# A nanobody against a Streptomyces Tat pathway signal protein

A glutamate at the head of a run of glycines and alanines marks this site on the target, a Tat pathway signal protein from Streptomyces. All structures and binding outcomes described here come from computer prediction, and none from experiment.

Target sequence: MTPALLPAAQADAAAGGRVCFFRDAEGAGGAGHVAWALRDPRNSKRWIWGSTDNAQGDSYTPAGKNNGSWMKNGSWNDIRASLKPDPGHRKNLYDAYRCINTAGGDVAAAQRTFRAMRDNGYQIAYNNCLTKAIAIFRKYSPALGSAHLPNGGGTPPNSYFGPVLTKHARGWETPHTYTPIRHK

Starting nanobody (VHH): EVQLLESGGGLVQPGGSLRLSCAASGFTFGKYKMSWVRQAPGKGPEWVSGISDIGDVPLYAASVKGRFTISRDNSKNTLYLQMNSLRAEDTAVYYCARVDKRLRRLKTDPRGQGTLVTVSS

Backbone model:
Amino acid sequence: MTPALLPAAQADAAAGGRVCFFRDAEGAGGAGHVAWALRDPRNSKRWIWGSTDNAQGDSYTPAGKNNGSWMKNGSWNDIRASLKPDPGHRKNLYDAYRCINTAGGDVAAAQRTFRAMRDNGYQIAYNNCLTKAIAIFRKYSPALGSAHLPNGGGTPPNSYFGPVLTKHARGWETPHTYTPIRHK
Amino acid sequence: EVQLLESGGGLVQPGGSLRLSCAASGFTFGKYKMSWVRQAPGKGPEWVSGISDIGDVPLYAASVKGRFTISRDNSKNTLYLQMNSLRAEDTAVYYCARVDKRLRRLKTDPRGQGTLVTVSS
């Protein structure tokens, strides 16, 4: 007699939490740029993602001023449609991503943290696209402490995405090639 | 017209040092972030280091952190790269680049014609 699988329960358990960095290696003049994404642990088809684009290019933006932060929700394919080349005037070209699984995740806490990061300004070394993503991931999952998610301050996004996460963090997947969805 | 002129490259043995300079003209130097980008033979461009407009926030690629020091002198419109403990893999043409305020892309930001650094026994 084979034990009955509980498809809904096993599907829910297999969903779990998951966060990803997306990397634009050419961004920020070559220092790199990142977007963040996280999965709803109760619904593996639902993702939240965003970034801080700093469209003015300033090294500093005061709290309360527009720092270029944005957030969306949808499916994984909606991320791929969203993170595509911008033919208008900024050419964000994400070329890689890497993820880590977590046992759970608090989407509401992540969203509250995004709003705080949207409203707290910008500083190129210590309050930027990378440090804001790290703050969001830490509130999403407290298990993402420094052993899994090292401090990103003073670290270029390309250096963090590559060697820092590879050499100085635990549990991250190796980078995957990223190909956005394009229309004909 | 933006002009950037790199100098200070040359042939050096592994473990040696060089100091690169970049003379800037045709724009208000102190209002722009600046970077050093290098390109080894047969490879694409690689961002090496960047520095804020007033010089108070340097950043380095992991491959050079602890060995290279970026600095600037806004009164002389000059960007510098001190390179210590040089290795064969540092062999490249080094470019000074102005980080554009709107288009902050490695391949489209203005840069000079470069200075060759060769690290060889």

Residues are numbered sequentially along each chain, not by an antibody scheme. That glutamate is target Glu26, and it meets CDR3, the last of the nanobody's three binding loops. Each design is made from, and compared with, the best so far, called the parent.

## CDR3 and CDR2 against the target's loops

What does K107L do in CDR3?

Prediction: This design binds worse. Binder Lys107 rests against target Glu26, and leucine removes a positive charge near that acid, which may be the cost here. The model cannot place the variant reliably, so its contacts are unknown.

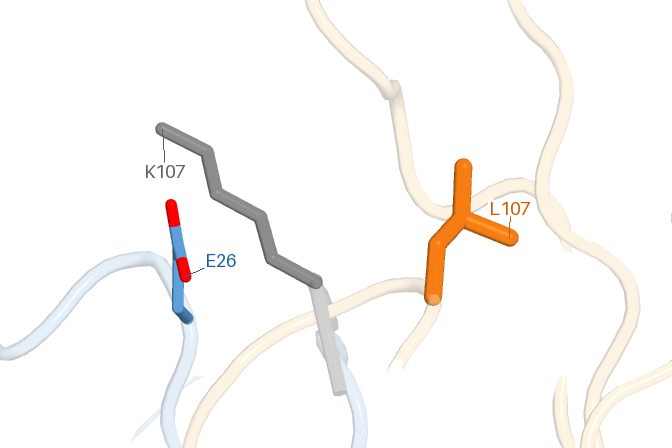
K107L beside target Glu26, with the old side chain gray, the new one orange and the target blue. Only one of the repeated predictions is pictured each time, with dashes for its possible hydrogen bonds; only those that persist from model to model count as bonds in the text.

What about L59V in CDR2?

Prediction: The edit greatly destabilizes the complex. Binder Leu59 lies against target Gly154 and Pro156. Valine is also nonpolar but shorter, and may fail to reach them, though no dependable pose confirms this.

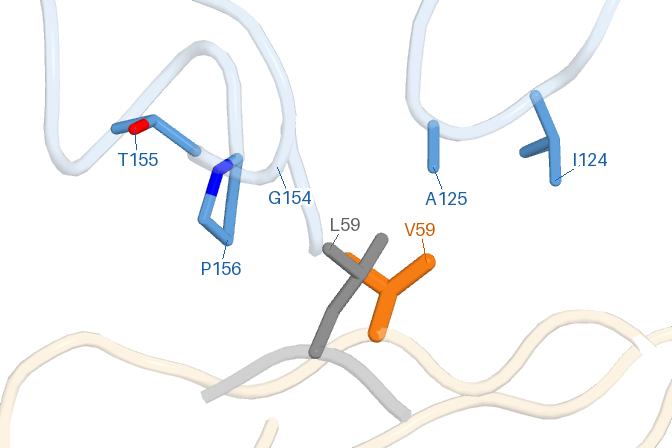
L59V near target Ile124, Gly154 and Pro156.

How do V99Y and K101N fare together in CDR3?

Prediction: Binding is far worse. Binder Val99 has no steady target contact, and Lys101 only grazes target Ala55, Gln56 and Gly57. These contacts do not explain the loss, and the variant's position is uncertain.

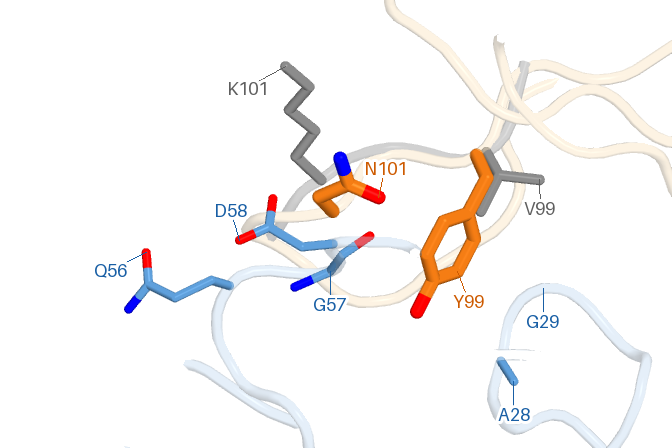
V99Y and K101N overlaid on the parent's pose, near target Gly29, Gln56, Gly57 and Asp58.

## CDR3 at the glycine-rich loop

What follows from R102E with L106K?

Prediction: The pair strongly destabilizes the complex, leaving no reliable pose. Binder Leu106 shares a backbone hydrogen bond with target Glu26 and nestles against Glu26, Gly29 and Gly30, while binder Arg102 just brushes target His89 and Arg90. A charged lysine may suit the glycine surface poorly, but either edit could contribute.

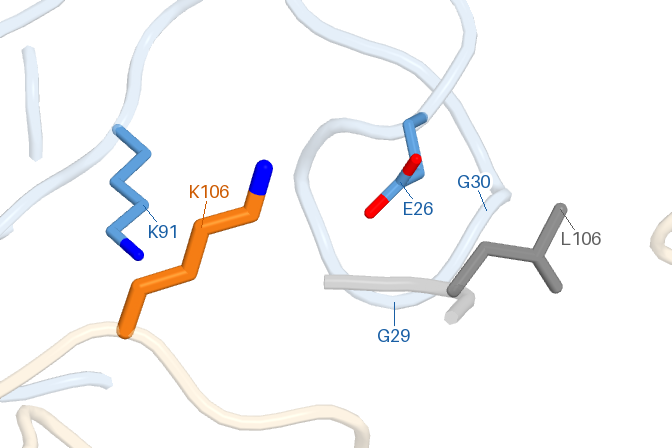
L106K overlaid on the parent's pose, near target Glu26, Gly29, Gly30 and Lys91.

What does L106Y do alone?

Prediction: The nanobody binds much worse. Glycines have no side chains, so binder Leu106 sits directly on the target's backbone. A large, rigid tyrosine ring probably fits less well, although its placement is unresolved.

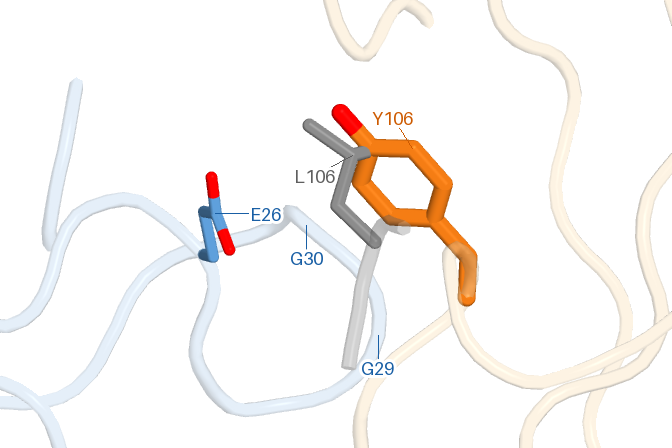
L106Y with target Glu26, Gly29 and Gly30.

What if K33P in CDR1 accompanies K101N and L106Y?

Prediction: Binding is again far worse, with no trustworthy pose. Binder Lys33 hydrogen-bonds to the backbone of target Gly57 and leans on Ile124. Proline cannot donate that bond, but L106Y alone suffices for a large loss.

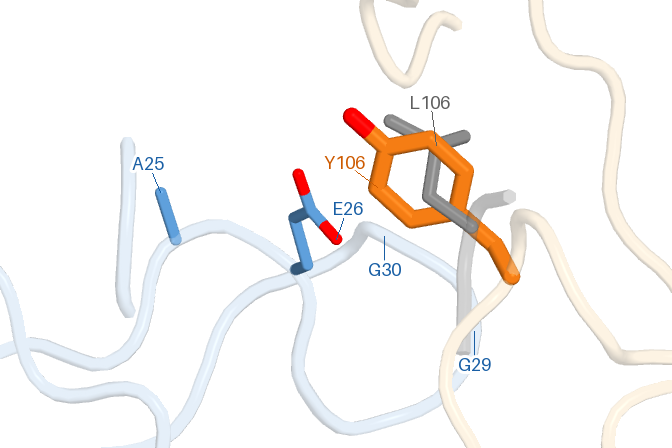
L106Y with target Ala25, Glu26, Gly29 and Gly30.

How does L106I compare with the parent?

Prediction: It sharply destabilizes the complex. Isoleucine matches leucine in size and greasiness but branches closer to the backbone. Its contacts are uncertain, yet the result suggests that shape matters against target Gly29 and Gly30.

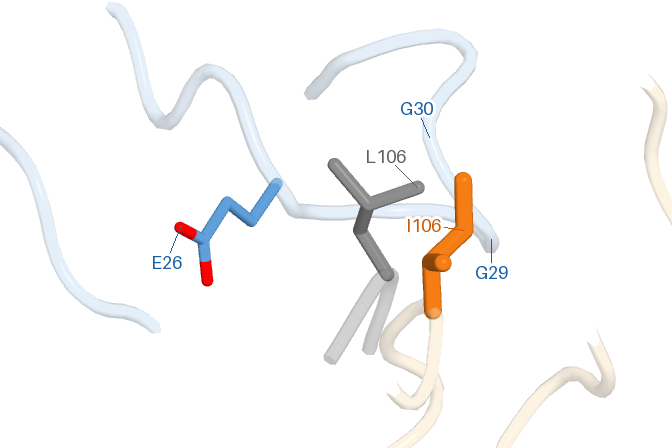
L106I beside target Glu26, Gly29 and Gly30.

What happens with L106H and D109Y?

Prediction: This design binds far worse and cannot be placed with confidence. Histidine puts a polar ring where leucine met the glycines, a plausible cause. Binder Asp109 only skims target Gly29, but its replacement may matter too.

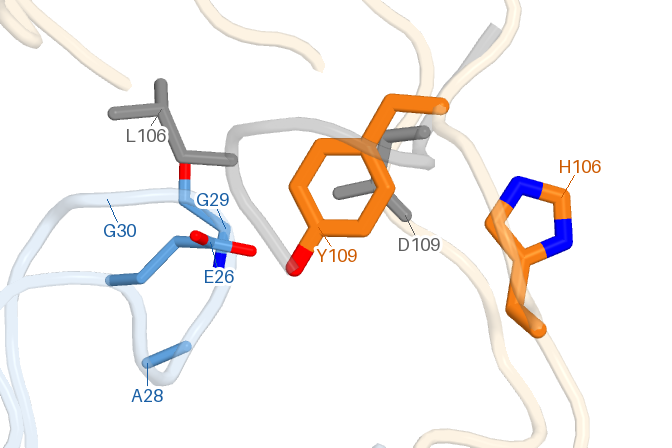
L106H and D109Y overlaid on the parent's pose, near target Glu26, Ala28, Gly29 and Gly30.

## The nonpolar patch and the acidic pair

What do K33F, L59Y and K107R, one in each CDR, do together?

Prediction: They destabilize the complex. Phenylalanine cannot keep binder Lys33's hydrogen bond to target Gly57, tyrosine adds bulk near target Gly154 and Pro156, and arginine preserves the charge near target Glu26. The new pose is unclear and the effects cannot be separated.

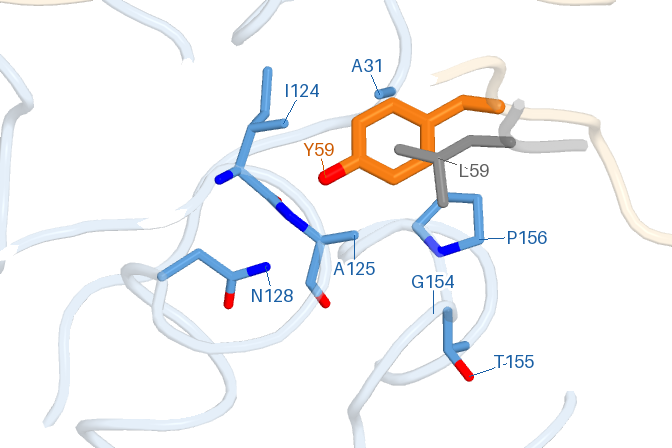
L59Y among target Ala31, Ile124, Gly154 and Pro156.

How does CDR3 respond to R105Y with K107R?

Prediction: Binding becomes much worse, and no clear pose emerges. Binder Arg105 forms salt bridges with target Asp24 and Glu26 and a hydrogen bond to the backbone of Lys91. Neutral tyrosine cannot make those salt bridges, which probably contributes.

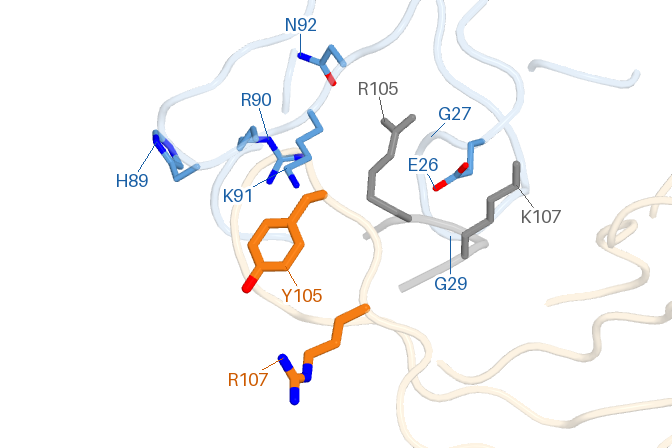
R105Y and K107R overlaid on the parent's pose, near target Glu26, Arg90 and Lys91.

What comes of pairing L106Y with K107S?

Prediction: The complex is greatly destabilized. Both original residues touch target Glu26, and the new contacts are undetermined. A small serine next door evidently does not offset the tyrosine.

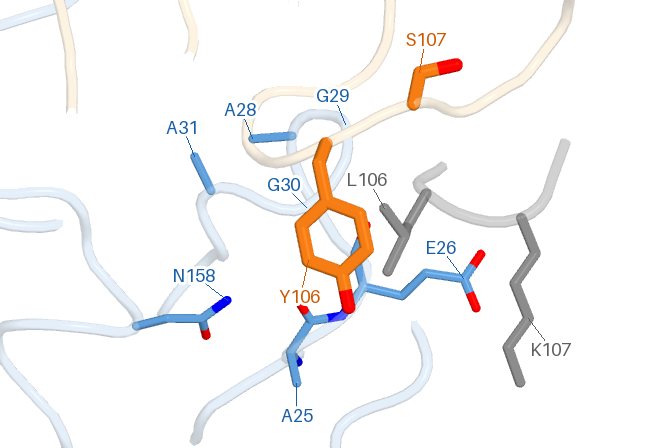
L106Y and K107S overlaid on the parent's pose, near target Glu26, Gly29 and Gly30.

What is the effect of K33I in CDR1 with V57I and P58T in CDR2?

Prediction: This design binds better and becomes the parent. Binder Val57 touched target Ile124, and the longer Ile57 also reaches Gln123. Binder Ile33 gives up the hydrogen bond to target Gly57, only grazing it and Ile124, while binder position 58 has no steady contact before or after.

Elsewhere, binder Lys101 gains a salt bridge with target Asp58, and binder Val99 and framework Trp47 engage target Gly29, though binder Leu106 loses its backbone bond to target Glu26. The added packing and charge pairing may explain the gain, but no single edit can be credited.

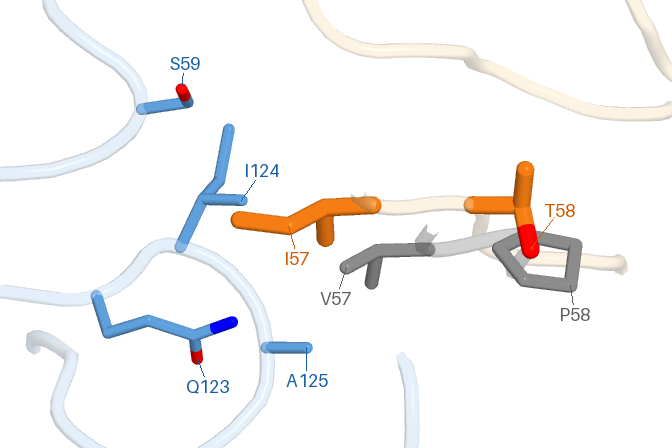
V57I and P58T near target Ser59, Gln123, Ile124 and Ala125.

## Around target Ser59 and Lys91

What do I33Y in CDR1 and R102K and L106I in CDR3 do to this parent?

Prediction: They make binding far worse, with no dependable pose. Binder Ile33 and Arg102 touch the target only lightly, the latter at Lys91, while binder Leu106 sits on target Gly29. L106I is the likeliest cause, given its earlier result alone.

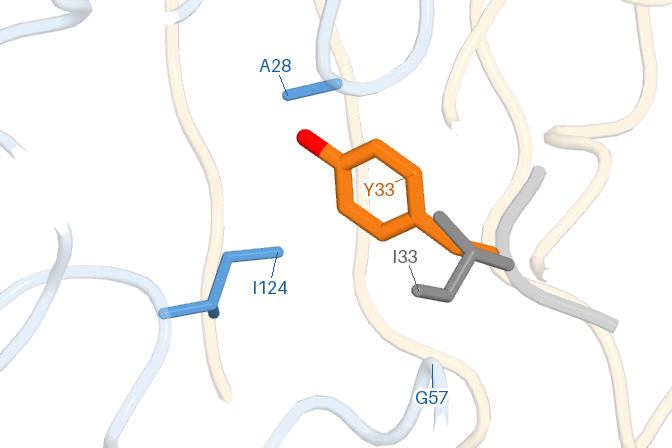
I33Y near target Ala28, Gly57 and Ile124.

What about R102E with T108P in CDR3?

Prediction: These edits strongly destabilize the complex. Binder Arg102 merely brushes target Lys91 and binder Thr108 has no steady contact, so contacts offer no explanation. Proline might distort the loop, but the variant's pose is too uncertain to tell.

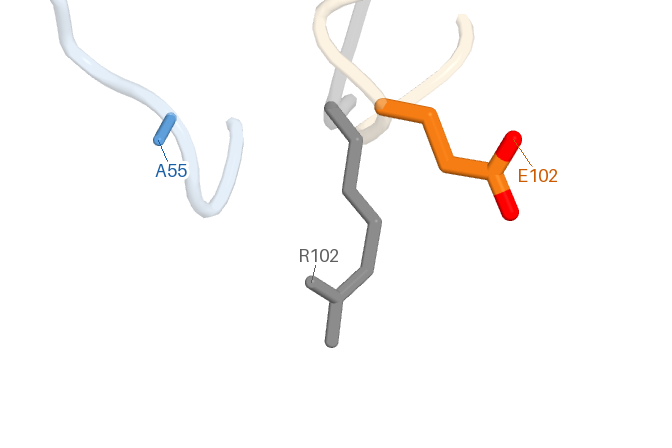
R102E with target Ala55.

What does D53E do in CDR2?

Prediction: It greatly stabilizes the complex and is carried forward. Binder Asp53 hardly reaches target Ser59, whereas Glu53 rests against it and hydrogen-bonds to both its side chain and backbone. The charge is unchanged, so the extra carbon's reach probably accounts for the gain, despite the like charge of nearby target Asp58. Binder Arg104 also picks up a salt bridge with target Asp86.

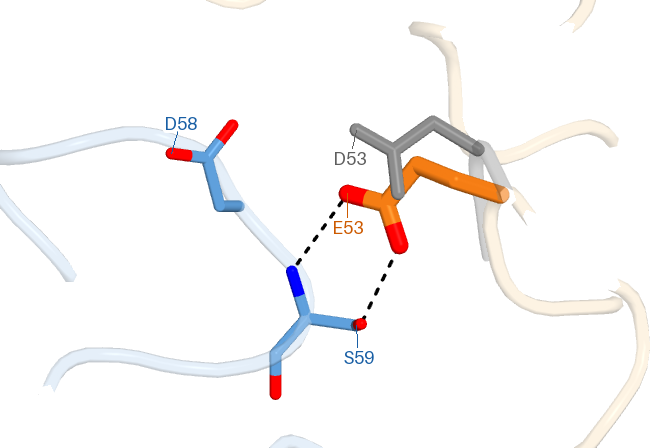
D53E beside target Asp58 and Ser59.

## The CDR3 arginines and the surrounding interface

How do R104H, R105T and K107Y fare?

Prediction: The design binds worse. Binder position 104 trades its salt bridge with target Asp86 for packing and a backbone hydrogen bond at target Asp53. Binder Thr105 touches only target Gly27, where arginine paired with Asp24 and lay against His33, Asp53, Leu93 and Tyr94. Binder Tyr107 meets target Arg90, while binder Leu106 loses contacts. The lost salt bridges and packing probably outweigh the gains.

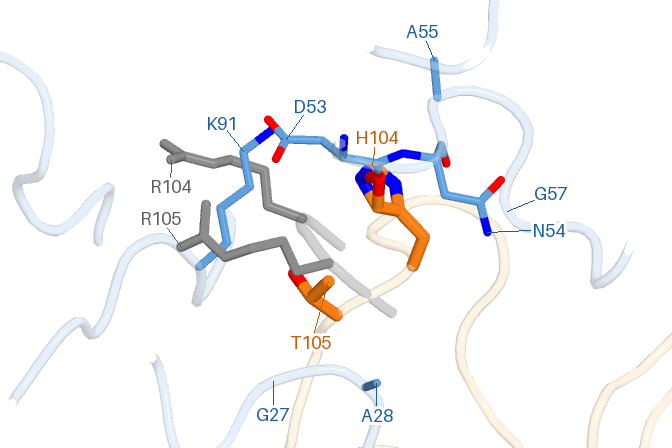
R104H and R105T near target Gly27, Ala28, Asp53 and Lys91.

What happens when R102E and K107L are combined?

Prediction: The pair stabilizes the complex, and both edits are kept. Binder Leu107 settles against target Glu26, which Lys107 only skimmed in this parent. Binder Glu102 lightly touches target Lys91, where arginine had no steady contact, and an acid may suit that basic neighbor. Binder Arg104 exchanges its salt bridge for backbone hydrogen bonds with target Ala28 and Gly29.

Both edits appeared earlier in designs predicted to bind worse, K107L on its own, so their value seems to depend on the surrounding sequence.

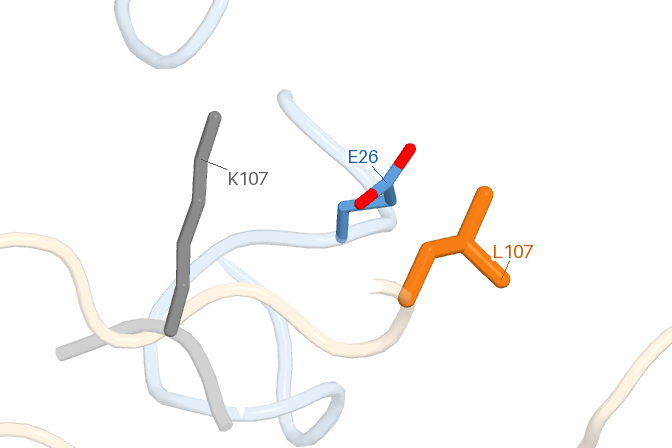
K107L beside target Glu26, with the old binder overlaid on the new pose.

What results from I57N in CDR2 with E102W and L103E in CDR3?

Prediction: Binding is much worse. Binder Asn57 hydrogen-bonds to target Gln123 but loses isoleucine's packing there and on Ile124. Binder Leu103 lay along target Arg90 and Lys91, whereas neither Glu103 nor Trp102 holds a steady contact. Binder Arg105 also loses its salt bridge with target Glu26. Reduced nonpolar contact is a plausible cause, though no edit is isolated.

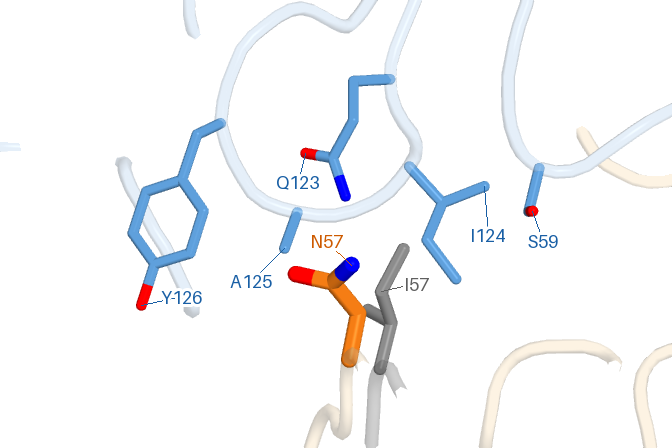
I57N near target Ser59, Gln123, Ile124 and Tyr126.

## The whole interface

The best design carries K33I, D53E, V57I, P58T, R102E and K107L. Its interface is modelled with confidence, and it is predicted to bind far better than the start.

Final sequence: EVQLLESGGGLVQPGGSLRLSCAASGFTFGKYIMSWVRQAPGKGPEWVSGISEIGDITLYAASVKGRFTISRDNSKNTLYLQMNSLRAEDTAVYYCARVDKELRRLLTDPRGQGTLVTVSS

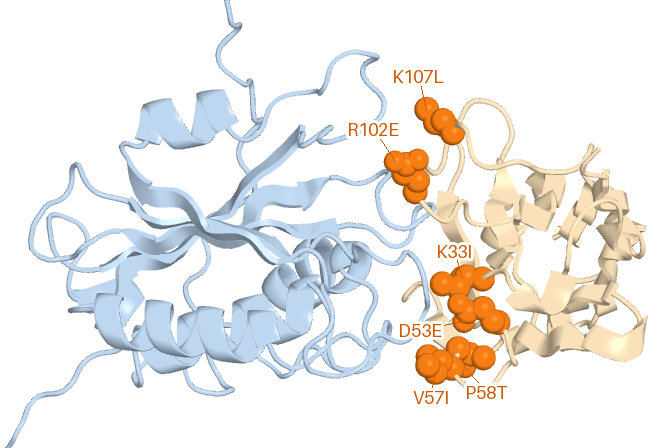
The final complex, with the target pale blue, the binder pale orange and side chains that differ from the start as orange spheres.

The predictions favor a CDR3 that lies along the target's glycine-rich loop. Binder Arg104 supplies backbone hydrogen bonds, Arg105 offers a positive charge to target Asp24 and Glu26, and binder Leu106 fits against the loop itself. Binder Lys101 pairs with target Asp58, and binder Leu103 covers target Arg90 and Lys91. Binder Glu102 and Leu107 are favored only as a pair, in the later parent.

In CDR2, the predictions favor glutamate at 53 to reach target Ser59, isoleucine at 57 against target Gln123 and Ile124, and leucine at 59 against target Ala125 and Gly154. Framework Trp47, never varied, covers target Gly30, Ala31 and Pro156.

They argue most clearly against tyrosine or isoleucine at binder position 106, and against shorter side chains at 53 and 59. On the weaker evidence of combined edits, they also disfavor removing the charge at 105, making 57 and 103 polar, or placing proline at 108.